Mutating an antibody Fv against a RelE/StbE family toxin

The surface this antibody covered was mostly helical, with a short loop and a little strand alongside, and it mixed aromatic and aliphatic side chains with charged ones. It belongs to a type II toxin-antitoxin mRNA interferase toxin of the RelE/StbE family, from Candidatus Shapirobacteria.

Target sequence: MVEIVFSKTFCKFYSDRIFHSLKLSDRFVEQVKLFSRNSSSPFLADHQLQGEMKKYRAFSVTSDIRIIYQIIGDQTVRFVDTSTHEQVYGK

Starting Fv: VH: QVQLVQSGAEVKKPGASVKVSCKASGYNVIYYHIHWVRQAPGQGLEWMGRIDPLLGLTKYAPRLQDRVTMTRDTSTSTVYMELSSLRSEDTAVYYCARGMFESKDDYWGQGTTVTVSS VL: DVVMTQSPLSLPVTLGQPASISCKSSQSLVDSDDDHPLHWFQQRPGQSPRRLIYKTSNRDSGVPDRFSGSGSGTDFTLKISRVEAEDVGVYYCMQTLQEPLTFGQGTRLEIK

Predicted structure:
């Protein structure tokens, strides 16, 4: 099981973008549960980001919404952002 | 096995507060929303609100939002619901429930009877 | 708020006969995925509620196949093909399309 910590930025964006919707909130928790159990599941589409963001990885909540995270310890990750595909990749 | 065990019955006077606990076992509380639902004697079910499992964020039914507070303590796998400024119409059985209503089995606590009487 | 209206409110049934409970919402329950987040709960005497059906027609694990759900839009139905003594209780529909989450008034099922 992976330990998850949250940045202030993540908490703000989660509150603004996900929490307002019961359906998105449920989907988010479902994906985080899958992530903590098996981060290589294809349903996550987990991948390393490119360029300046190489120290970060992302996985999917919905087709449009991503969680941005970094590995900070042996079994510890930090969620740093939750953004749309456009906000993460610039398209 | 998943279990939600609630604190015992309470008798309160009007104007007081009550805090009901819901202890989760068999899973980590962060992976499922906890909802609170109450049922007045002989009446139907009323949704009171929910607590987000990851960050402790809450959403309350508008009728109750000025009087209800929900918190969590992940170190004890416990969720709390506090209702203030109690009135006689708050007499009810209060349930905590774990559910993602779109999938997965749900689990309910055994209920906590709160009686508000002068 | 979405108002959920059940009928009948009282349903006496002979053992072995079918039962049908209607639930109508004050607005369409179609979500962005074309699902209908309308759920059915059973509360047996002296017990906590138990979900039977989620998203209109999906039975929870351990729910007998004599229970079925159907419907779309604003009109939803719970059916019990052959009522058994253990089915006595109150049945609630509930919507989770939008908050506040709301229940129907309940239908009390009794054996004649």
């Amino acid at each position: 099981m992976v330990e998850i910590v949250f940045s202030k930025t993540f908490c703000k964006f989660y509150s603004d973008r996900i929490f307002h919707s019961l359906k998105l909130s449920d989907r988010f928790v479902e994906q985080v549960k899958l992530f903590s159990r098996n981060s290589s599941s294809p349903f996550l589409a987990d991948h390393q980001l490119q360029g300046e963001m190489k120290k970060y990885r992302a996985f999917s909540v919905t087709s449009d919404i991503r969680i941005i995270y970094q590995i900070i310890g042996d079994q510890t990750v930090r969620f740093v952002d939750t953004s749309t595909h456009e906000q993460v990749y610039g398209k | 096995q998943v279990q939600l065990v609630q604190s015992g019955a309470e008798v309160k006077k009007p104007g007081a507060s009550v805090k009901v606990s819901c202890k989760a076992s068999g899973y980590n509380v962060i992976y499922y929303h906890i909802h609170w639902v109450r049922q007045a004697p002989g009446q139907g079910l009323e949704w009171m609100g929910r607590i987000d499992p990851l960050l402790g964020l809450t959403k309350y039914a508008p009728r109750l939002q000025d009087r209800v507070t929900m918190t969590r303590d992940t170190s004890t796998s416990t969720v709390y619901m506090e209702l203030s400024s109690l009135r006689s119409e708050d007499t009810a059985v209060y349930y905590c429930a774990r559910g993602m209503f779109e999938s997965k089995d749900d689990y309910w606590g055994q209920g906590t009877t709160v009686t508000v009487s002068s | 708020d979405v108002v959920m209206t059940q009928s009948p409110l009282s349903l006496p049934v002979t053992l072995g006969q079918p039962a049908s409970i209607s639930c109508k919402s004050s607005q369409s329950l179609v979500d962005s995925d074309d699902d209908h987040p309308l759920h059915w709960f059973q509360q047996r005497p002296g017990q906590s509620p138990r979900r039977l059906i989620y998203k209109t027609s999906n039975r929870d694990s351990g729910v007998p196949d004599r229970f079925s759900g159907s419907g779309s839009g604003t009109d939803f139905t719970l059916k019990i093909s052959r009522v058994e003594a253990e089915d006595v209780g109150v049945y609630y529909c509930m919507q989770t399309l939008q908050e506040p989450l709301t229940f129907g008034q309940g239908t009390r099922l009794e054996i004649k």

Nothing was measured at the bench; all structures and outcomes here are computed predictions. Antibody residues are marked heavy or light and numbered sequentially along each chain, rather than by an antibody scheme. Each trial was built on, and compared with, the best design so far, called the current lead.

1. For heavy Tyr31Leu + Leu57Val, binding was expected to be weaker than the starting design's. Heavy Tyr31 in CDR-H1 had rested against target Lys33 and hydrogen bonded to Ser36, while heavy Leu57 in CDR-H2 covered target Tyr14, Ser15 and Phe19. The variant could not be placed reliably, so neither mutation could be singled out.

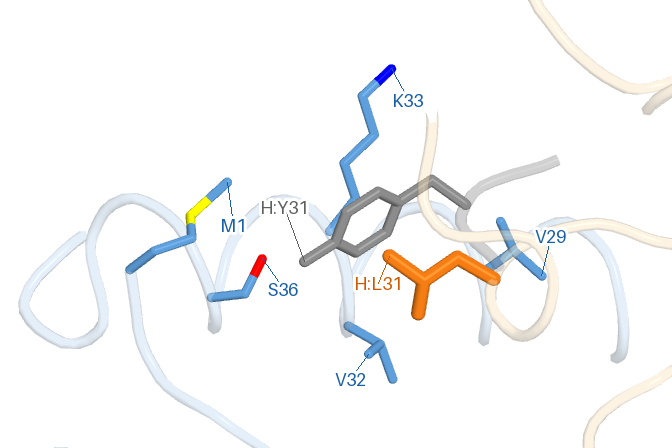
Heavy Tyr31Leu near target Val32, Lys33 and Ser36, with the old side chain gray, the new one orange and target residues blue. The close-ups each come from a single predicted structure, whose polar contacts are dashed; a bond that most other predictions lack is treated as absent in the text.

2. Light Asp33Leu + Leu101Tyr weakened predicted binding. Light Asp33 in CDR-L1 had formed a salt bridge with target Lys23, and light Leu101 in CDR-L3 had touched target Leu22. Losing the charge or crowding that leucine could have hurt, but there was no trustworthy model to check.

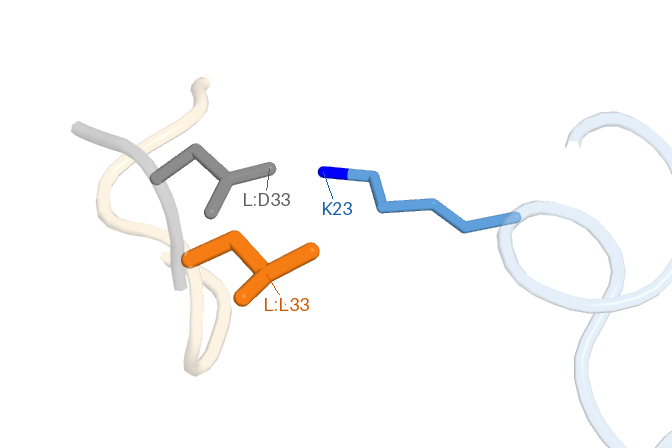
Light Asp33Leu beside target Lys23.

3. With heavy Asp52Ala + Leu55Ser, both in CDR-H2, predicted affinity increased. Heavy Ala52 replaced a hydrogen bond to target Tyr14 with nonpolar contact and still met Phe19. Heavy Ser55 only grazed target Tyr14, where leucine had covered both it and Phe6. CDR-H1 also shifted, losing hydrogen bonds to target Lys33 and Ser36 but reaching Phe6 and Val29. Smaller side chains may have let both loops settle onto the hydrophobic surface. The pair was carried forward.

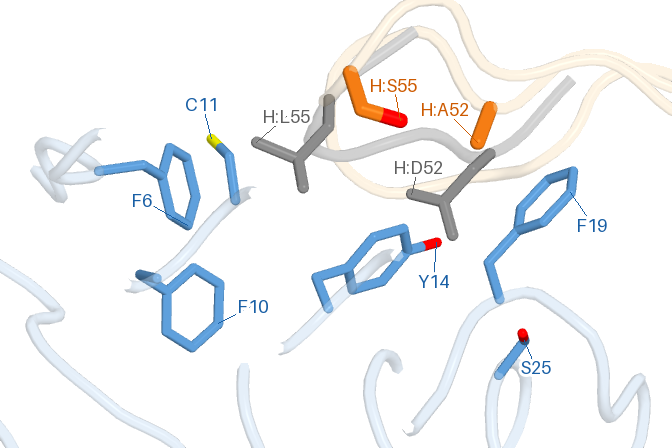
Heavy Asp52Ala + Leu55Ser among target Phe6, Tyr14 and Phe19.

4. Heavy Tyr31Leu, now alone, appeared to boost modelled binding. In the current lead, the tyrosine lay against target Ile4, Phe6 and Val32. Leucine contacted target Phe28 and Val32, and neighbouring heavy Tyr32 recovered its hydrogen bond to target Lys33. The compact aliphatic group probably fitted this patch better, and it was kept. The loss in trial 1 may thus have reflected the partner mutation or the earlier background.

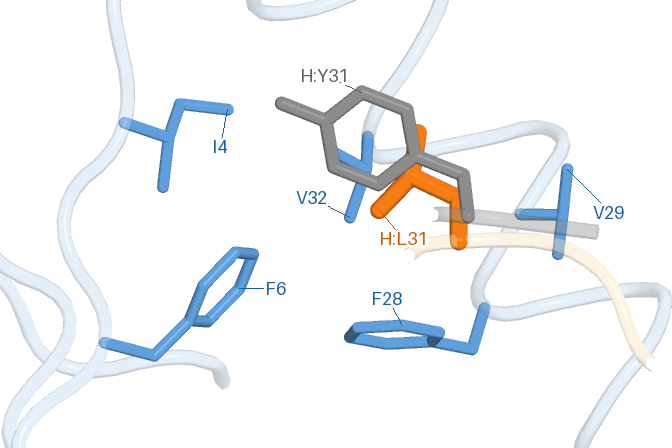
Heavy Tyr31Leu with target Ile4, Phe6, Phe28 and Val32.

5. The predicted interface for heavy Arg50Ser + Phe101Leu was far worse than the current lead's. Heavy Arg50 in CDR-H2 had hydrogen bonded to the target Phe19 backbone while lying along Phe19 and Leu22. Heavy Phe101 in CDR-H3 had also met target Leu22, and its backbone bonded to Asp26. Serine lacks arginine's reach, a plausible cause, but no dependable complex emerged and the mutations were not separated.

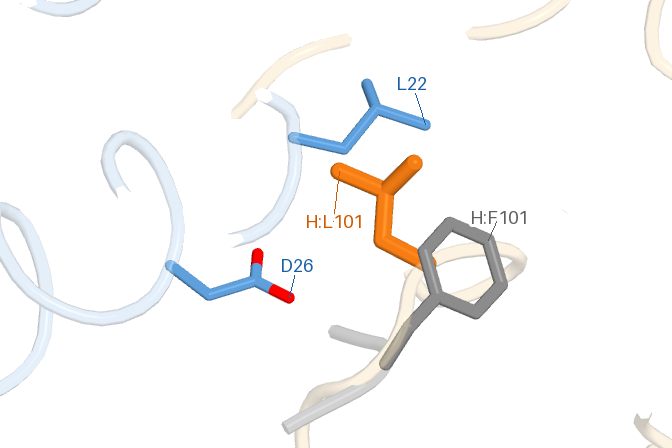
Heavy Phe101Leu near target Leu22 and Asp26.

6. For heavy Met100Lys + Phe101Val, expected binding was on par with the current lead's. Heavy Lys100 kept methionine's contact with target Asp26, lost Val29 and formed a salt bridge with Glu30, perhaps offset by repulsion from target Lys33. Heavy Val101 preserved both the target Leu22 contact and the backbone bond to Asp26, suggesting that a ring was unnecessary there. The pair was not adopted.

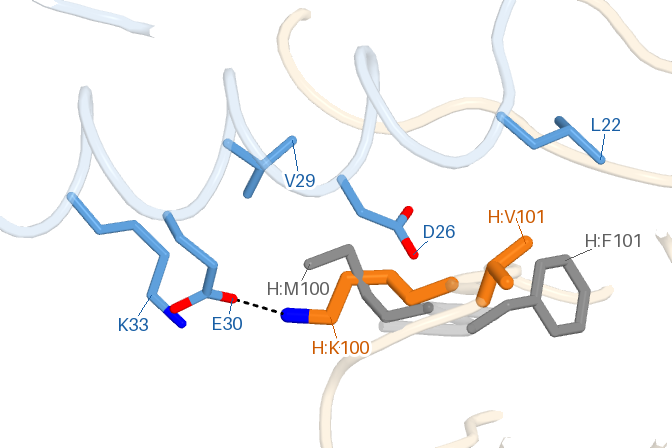
Heavy Met100Lys + Phe101Val with target Leu22, Asp26, Glu30 and Lys33.

7. Heavy Tyr32Leu + light Glu99Trp greatly weakened predicted binding. Heavy Tyr32 had leaned on target Val29 and hydrogen bonded to Lys33, a bond that leucine's side chain cannot make. Light Glu99 in CDR-L3 had only brushed target Leu22, and tryptophan added considerable bulk. With the binding mode uncertain, either could have been responsible.

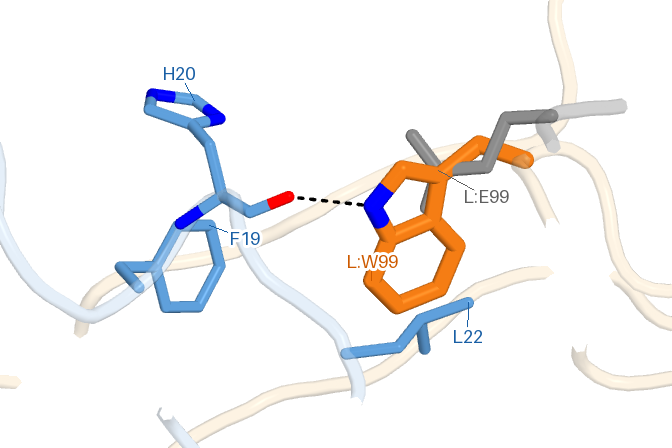
Light Glu99Trp near target Phe19, His20 and Leu22.

8. After heavy Tyr32Ser + light Glu99Met, computed affinity fell sharply. Heavy Ser32 scarcely reached target Val29 and made no bond to Lys33. Light Met99 gained contact with target Leu22, and heavy Asp105 paired with target Lys33, but these additions apparently could not replace the tyrosine.

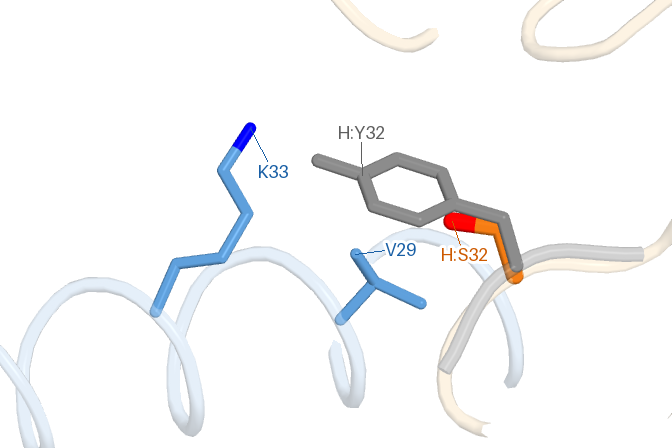
Heavy Tyr32Ser beside target Val29 and Lys33.

9. Heavy Tyr32Phe + light Asp35Lys appeared to compromise modelled binding. Heavy Phe32 still touched target Val29 and Lys33 but lacked the hydroxyl for a hydrogen bond. In CDR-L1, the charge reversal removed light Asp35's salt bridge to target Lys23. Each mutation gave up a polar interaction, so the cost may have been shared.

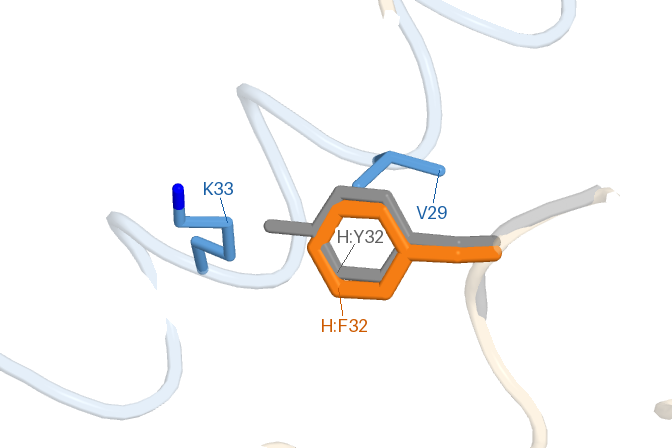
Heavy Tyr32Phe beside target Val29 and Lys33.

10. The computed interface for heavy Leu57Ala + Ser103Val was better than the current lead's. Heavy Ala57 left target Ser15 but stayed on Phe19, and heavy Val103 in CDR-H3 lay against target Glu30 instead of hydrogen bonding to it. Elsewhere, heavy His33 gained a hydrogen bond to target Ser25, heavy Ala52 met target Tyr14, and heavy Ser55 met target Cys11. This suggested closer seating overall, and both mutations were carried forward.

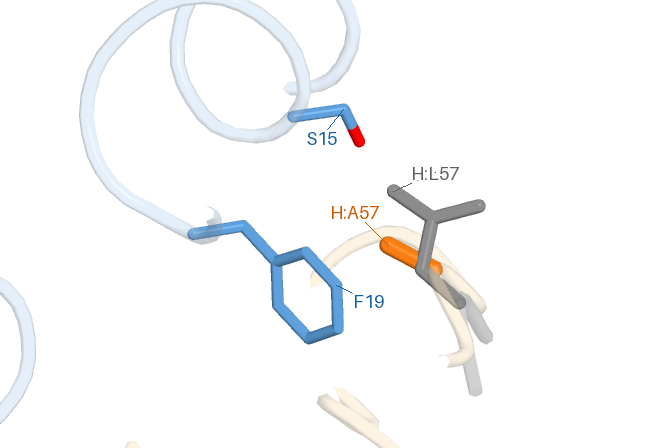
Heavy Leu57Ala with target Ser15 and Phe19.

11. For heavy Leu54Phe + light Glu99Ile, binding was expected to be much weaker. Heavy Leu54 in CDR-H2 had nestled among target Phe6, Cys11, Tyr14 and Phe28. Phenylalanine kept these and added Phe10, yet heavy Tyr32 and His33 lost their hydrogen bonds to target Lys33 and Ser25. The larger ring may have propped the interface open, although light Ile99, which made no lasting contact, could also have contributed.

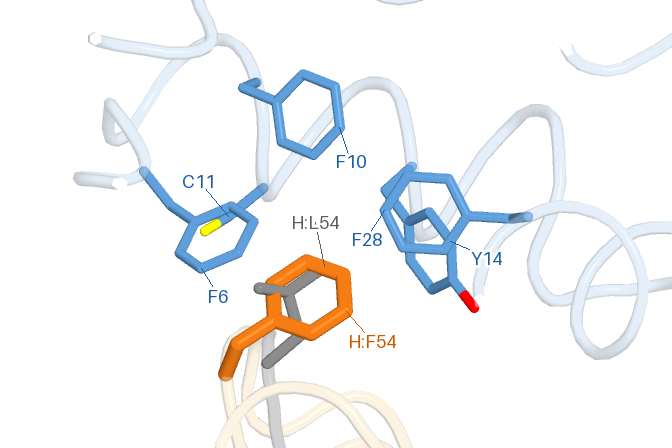
Heavy Leu54Phe among target Phe6, Phe10, Cys11, Tyr14 and Phe28.

12. Heavy Met100Gln + light Thr56Val had essentially no effect on predicted binding. Heavy Gln100 stayed on target Asp26 and exchanged packing against Val29 and Glu30 for a hydrogen bond to Glu30, seemingly an even trade. Light position 56 in CDR-L2 had no consistent target contact before or after. The current lead stayed.

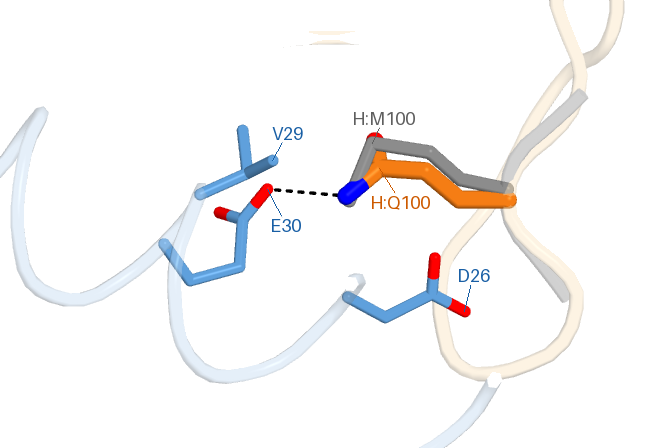
Heavy Met100Gln near target Asp26, Val29 and Glu30.

13. With heavy Glu102Tyr in CDR-H3, modelled affinity was maintained. Tyrosine retained the contacts with target Lys23 and Asp26 and added Leu22, while heavy Met100 slipped off target Glu30. The hydrogen bond to target Asp26 came from the antibody backbone, which may explain the tolerance for such a different side chain. The mutation was not kept.

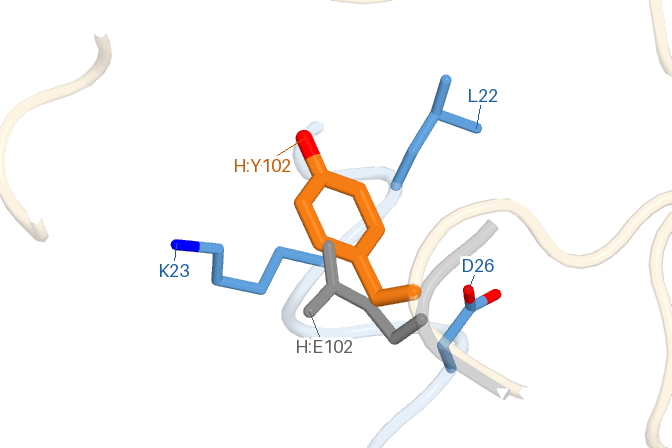
Heavy Glu102Tyr with target Leu22, Lys23 and Asp26.

14. Heavy Met100Leu + Lys104Ser appeared to impair predicted binding. Heavy Met100 had spanned target Asp26, Val29 and Glu30, whereas leucine held none of them. Heavy Phe101, Glu102 and Val103 also lost contacts, including a backbone bond to target Asp26. Branched leucine may have unsettled CDR-H3. Heavy position 104 had no stable contact in either form, but an indirect effect remained possible.

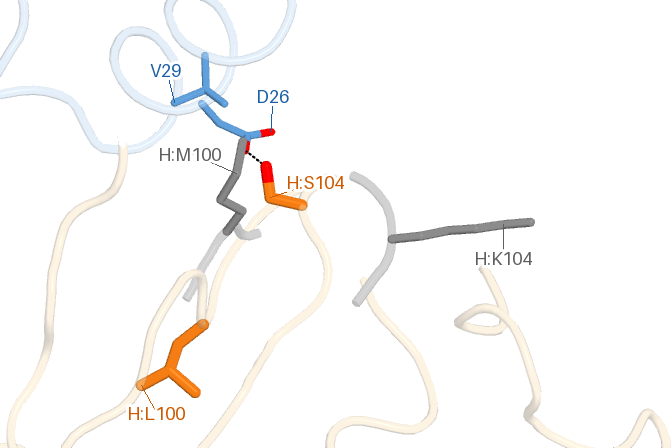
Heavy Met100Leu + Lys104Ser near target Asp26 and Val29, with the old binder superposed on the new pose.

15. The modelled interface for heavy Leu54Thr + Lys59Ser was worse than the current lead's. Heavy Thr54 still touched target Phe6 and Tyr14 but no longer reached Cys11 or Phe28. Heavy Ser59 in CDR-H2 kept lysine's contact with target Phe19, so an underfilled hydrophobic pocket was the likelier explanation.

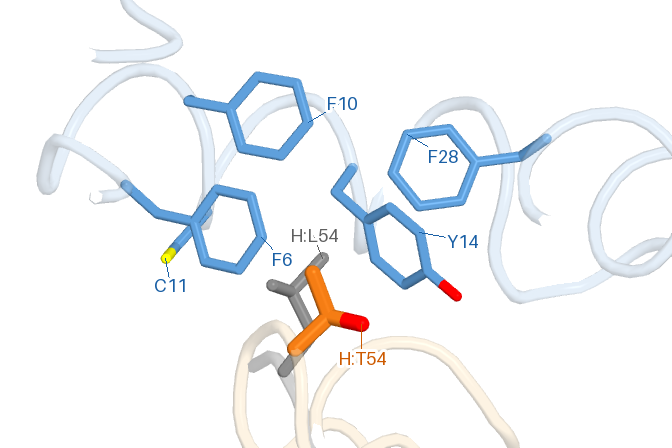
Heavy Leu54Thr among target Phe6, Cys11, Tyr14 and Phe28.

The best design overall came from trial 10 and was predicted to be far better than the start. It carried heavy Tyr31Leu + Asp52Ala + Leu55Ser + Leu57Ala + Ser103Val, with the light chain unchanged.

Final Fv: VH: QVQLVQSGAEVKKPGASVKVSCKASGYNVILYHIHWVRQAPGQGLEWMGRIAPLSGATKYAPRLQDRVTMTRDTSTSTVYMELSSLRSEDTAVYYCARGMFEVKDDYWGQGTTVTVSS VL: DVVMTQSPLSLPVTLGQPASISCKSSQSLVDSDDDHPLHWFQQRPGQSPRRLIYKTSNRDSGVPDRFSGSGSGTDFTLKISRVEAEDVGVYYCMQTLQEPLTFGQGTRLEIK

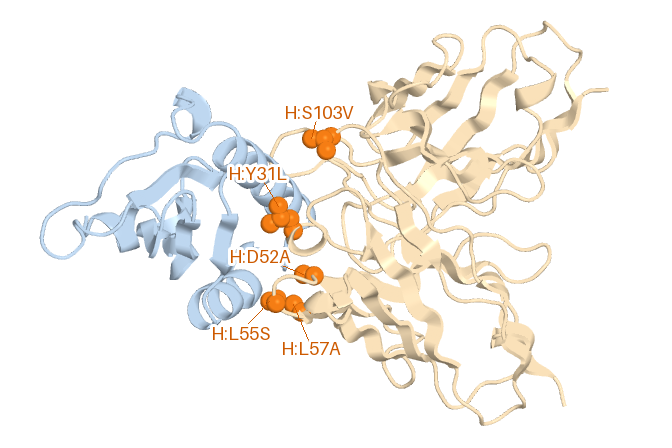
The whole final complex, with the target pale blue, the binder pale orange and side chains that differ from the start as orange spheres.

Against the target's hydrophobic patch of Phe6, Tyr14, Phe28 and Val32, the predictions favored medium-sized aliphatic side chains: leucine at heavy 31 and 54. Small residues at heavy 52, 55 and 57 suited the surface around target Tyr14 and Phe19, and valine at heavy 103 lay against target Glu30. Only the gain at heavy 31 was isolated; the others came in pairs.

Around that patch, the predictions favored keeping heavy Tyr32 for target Val29 and Lys33, heavy Arg50 for the target Phe19 backbone, and the light CDR-L1 aspartates for target Lys23. Heavy 100 accepted long, flexible side chains that reached target Asp26, while heavy 101 and 102 tolerated changes that preserved their backbone bonds to it. The changes to avoid, again judged from paired mutations, were a bulky ring or small polar group at heavy 54, leucine at heavy 100, replacement of heavy Tyr32 or Arg50, and loss of negative charge beside target Lys23.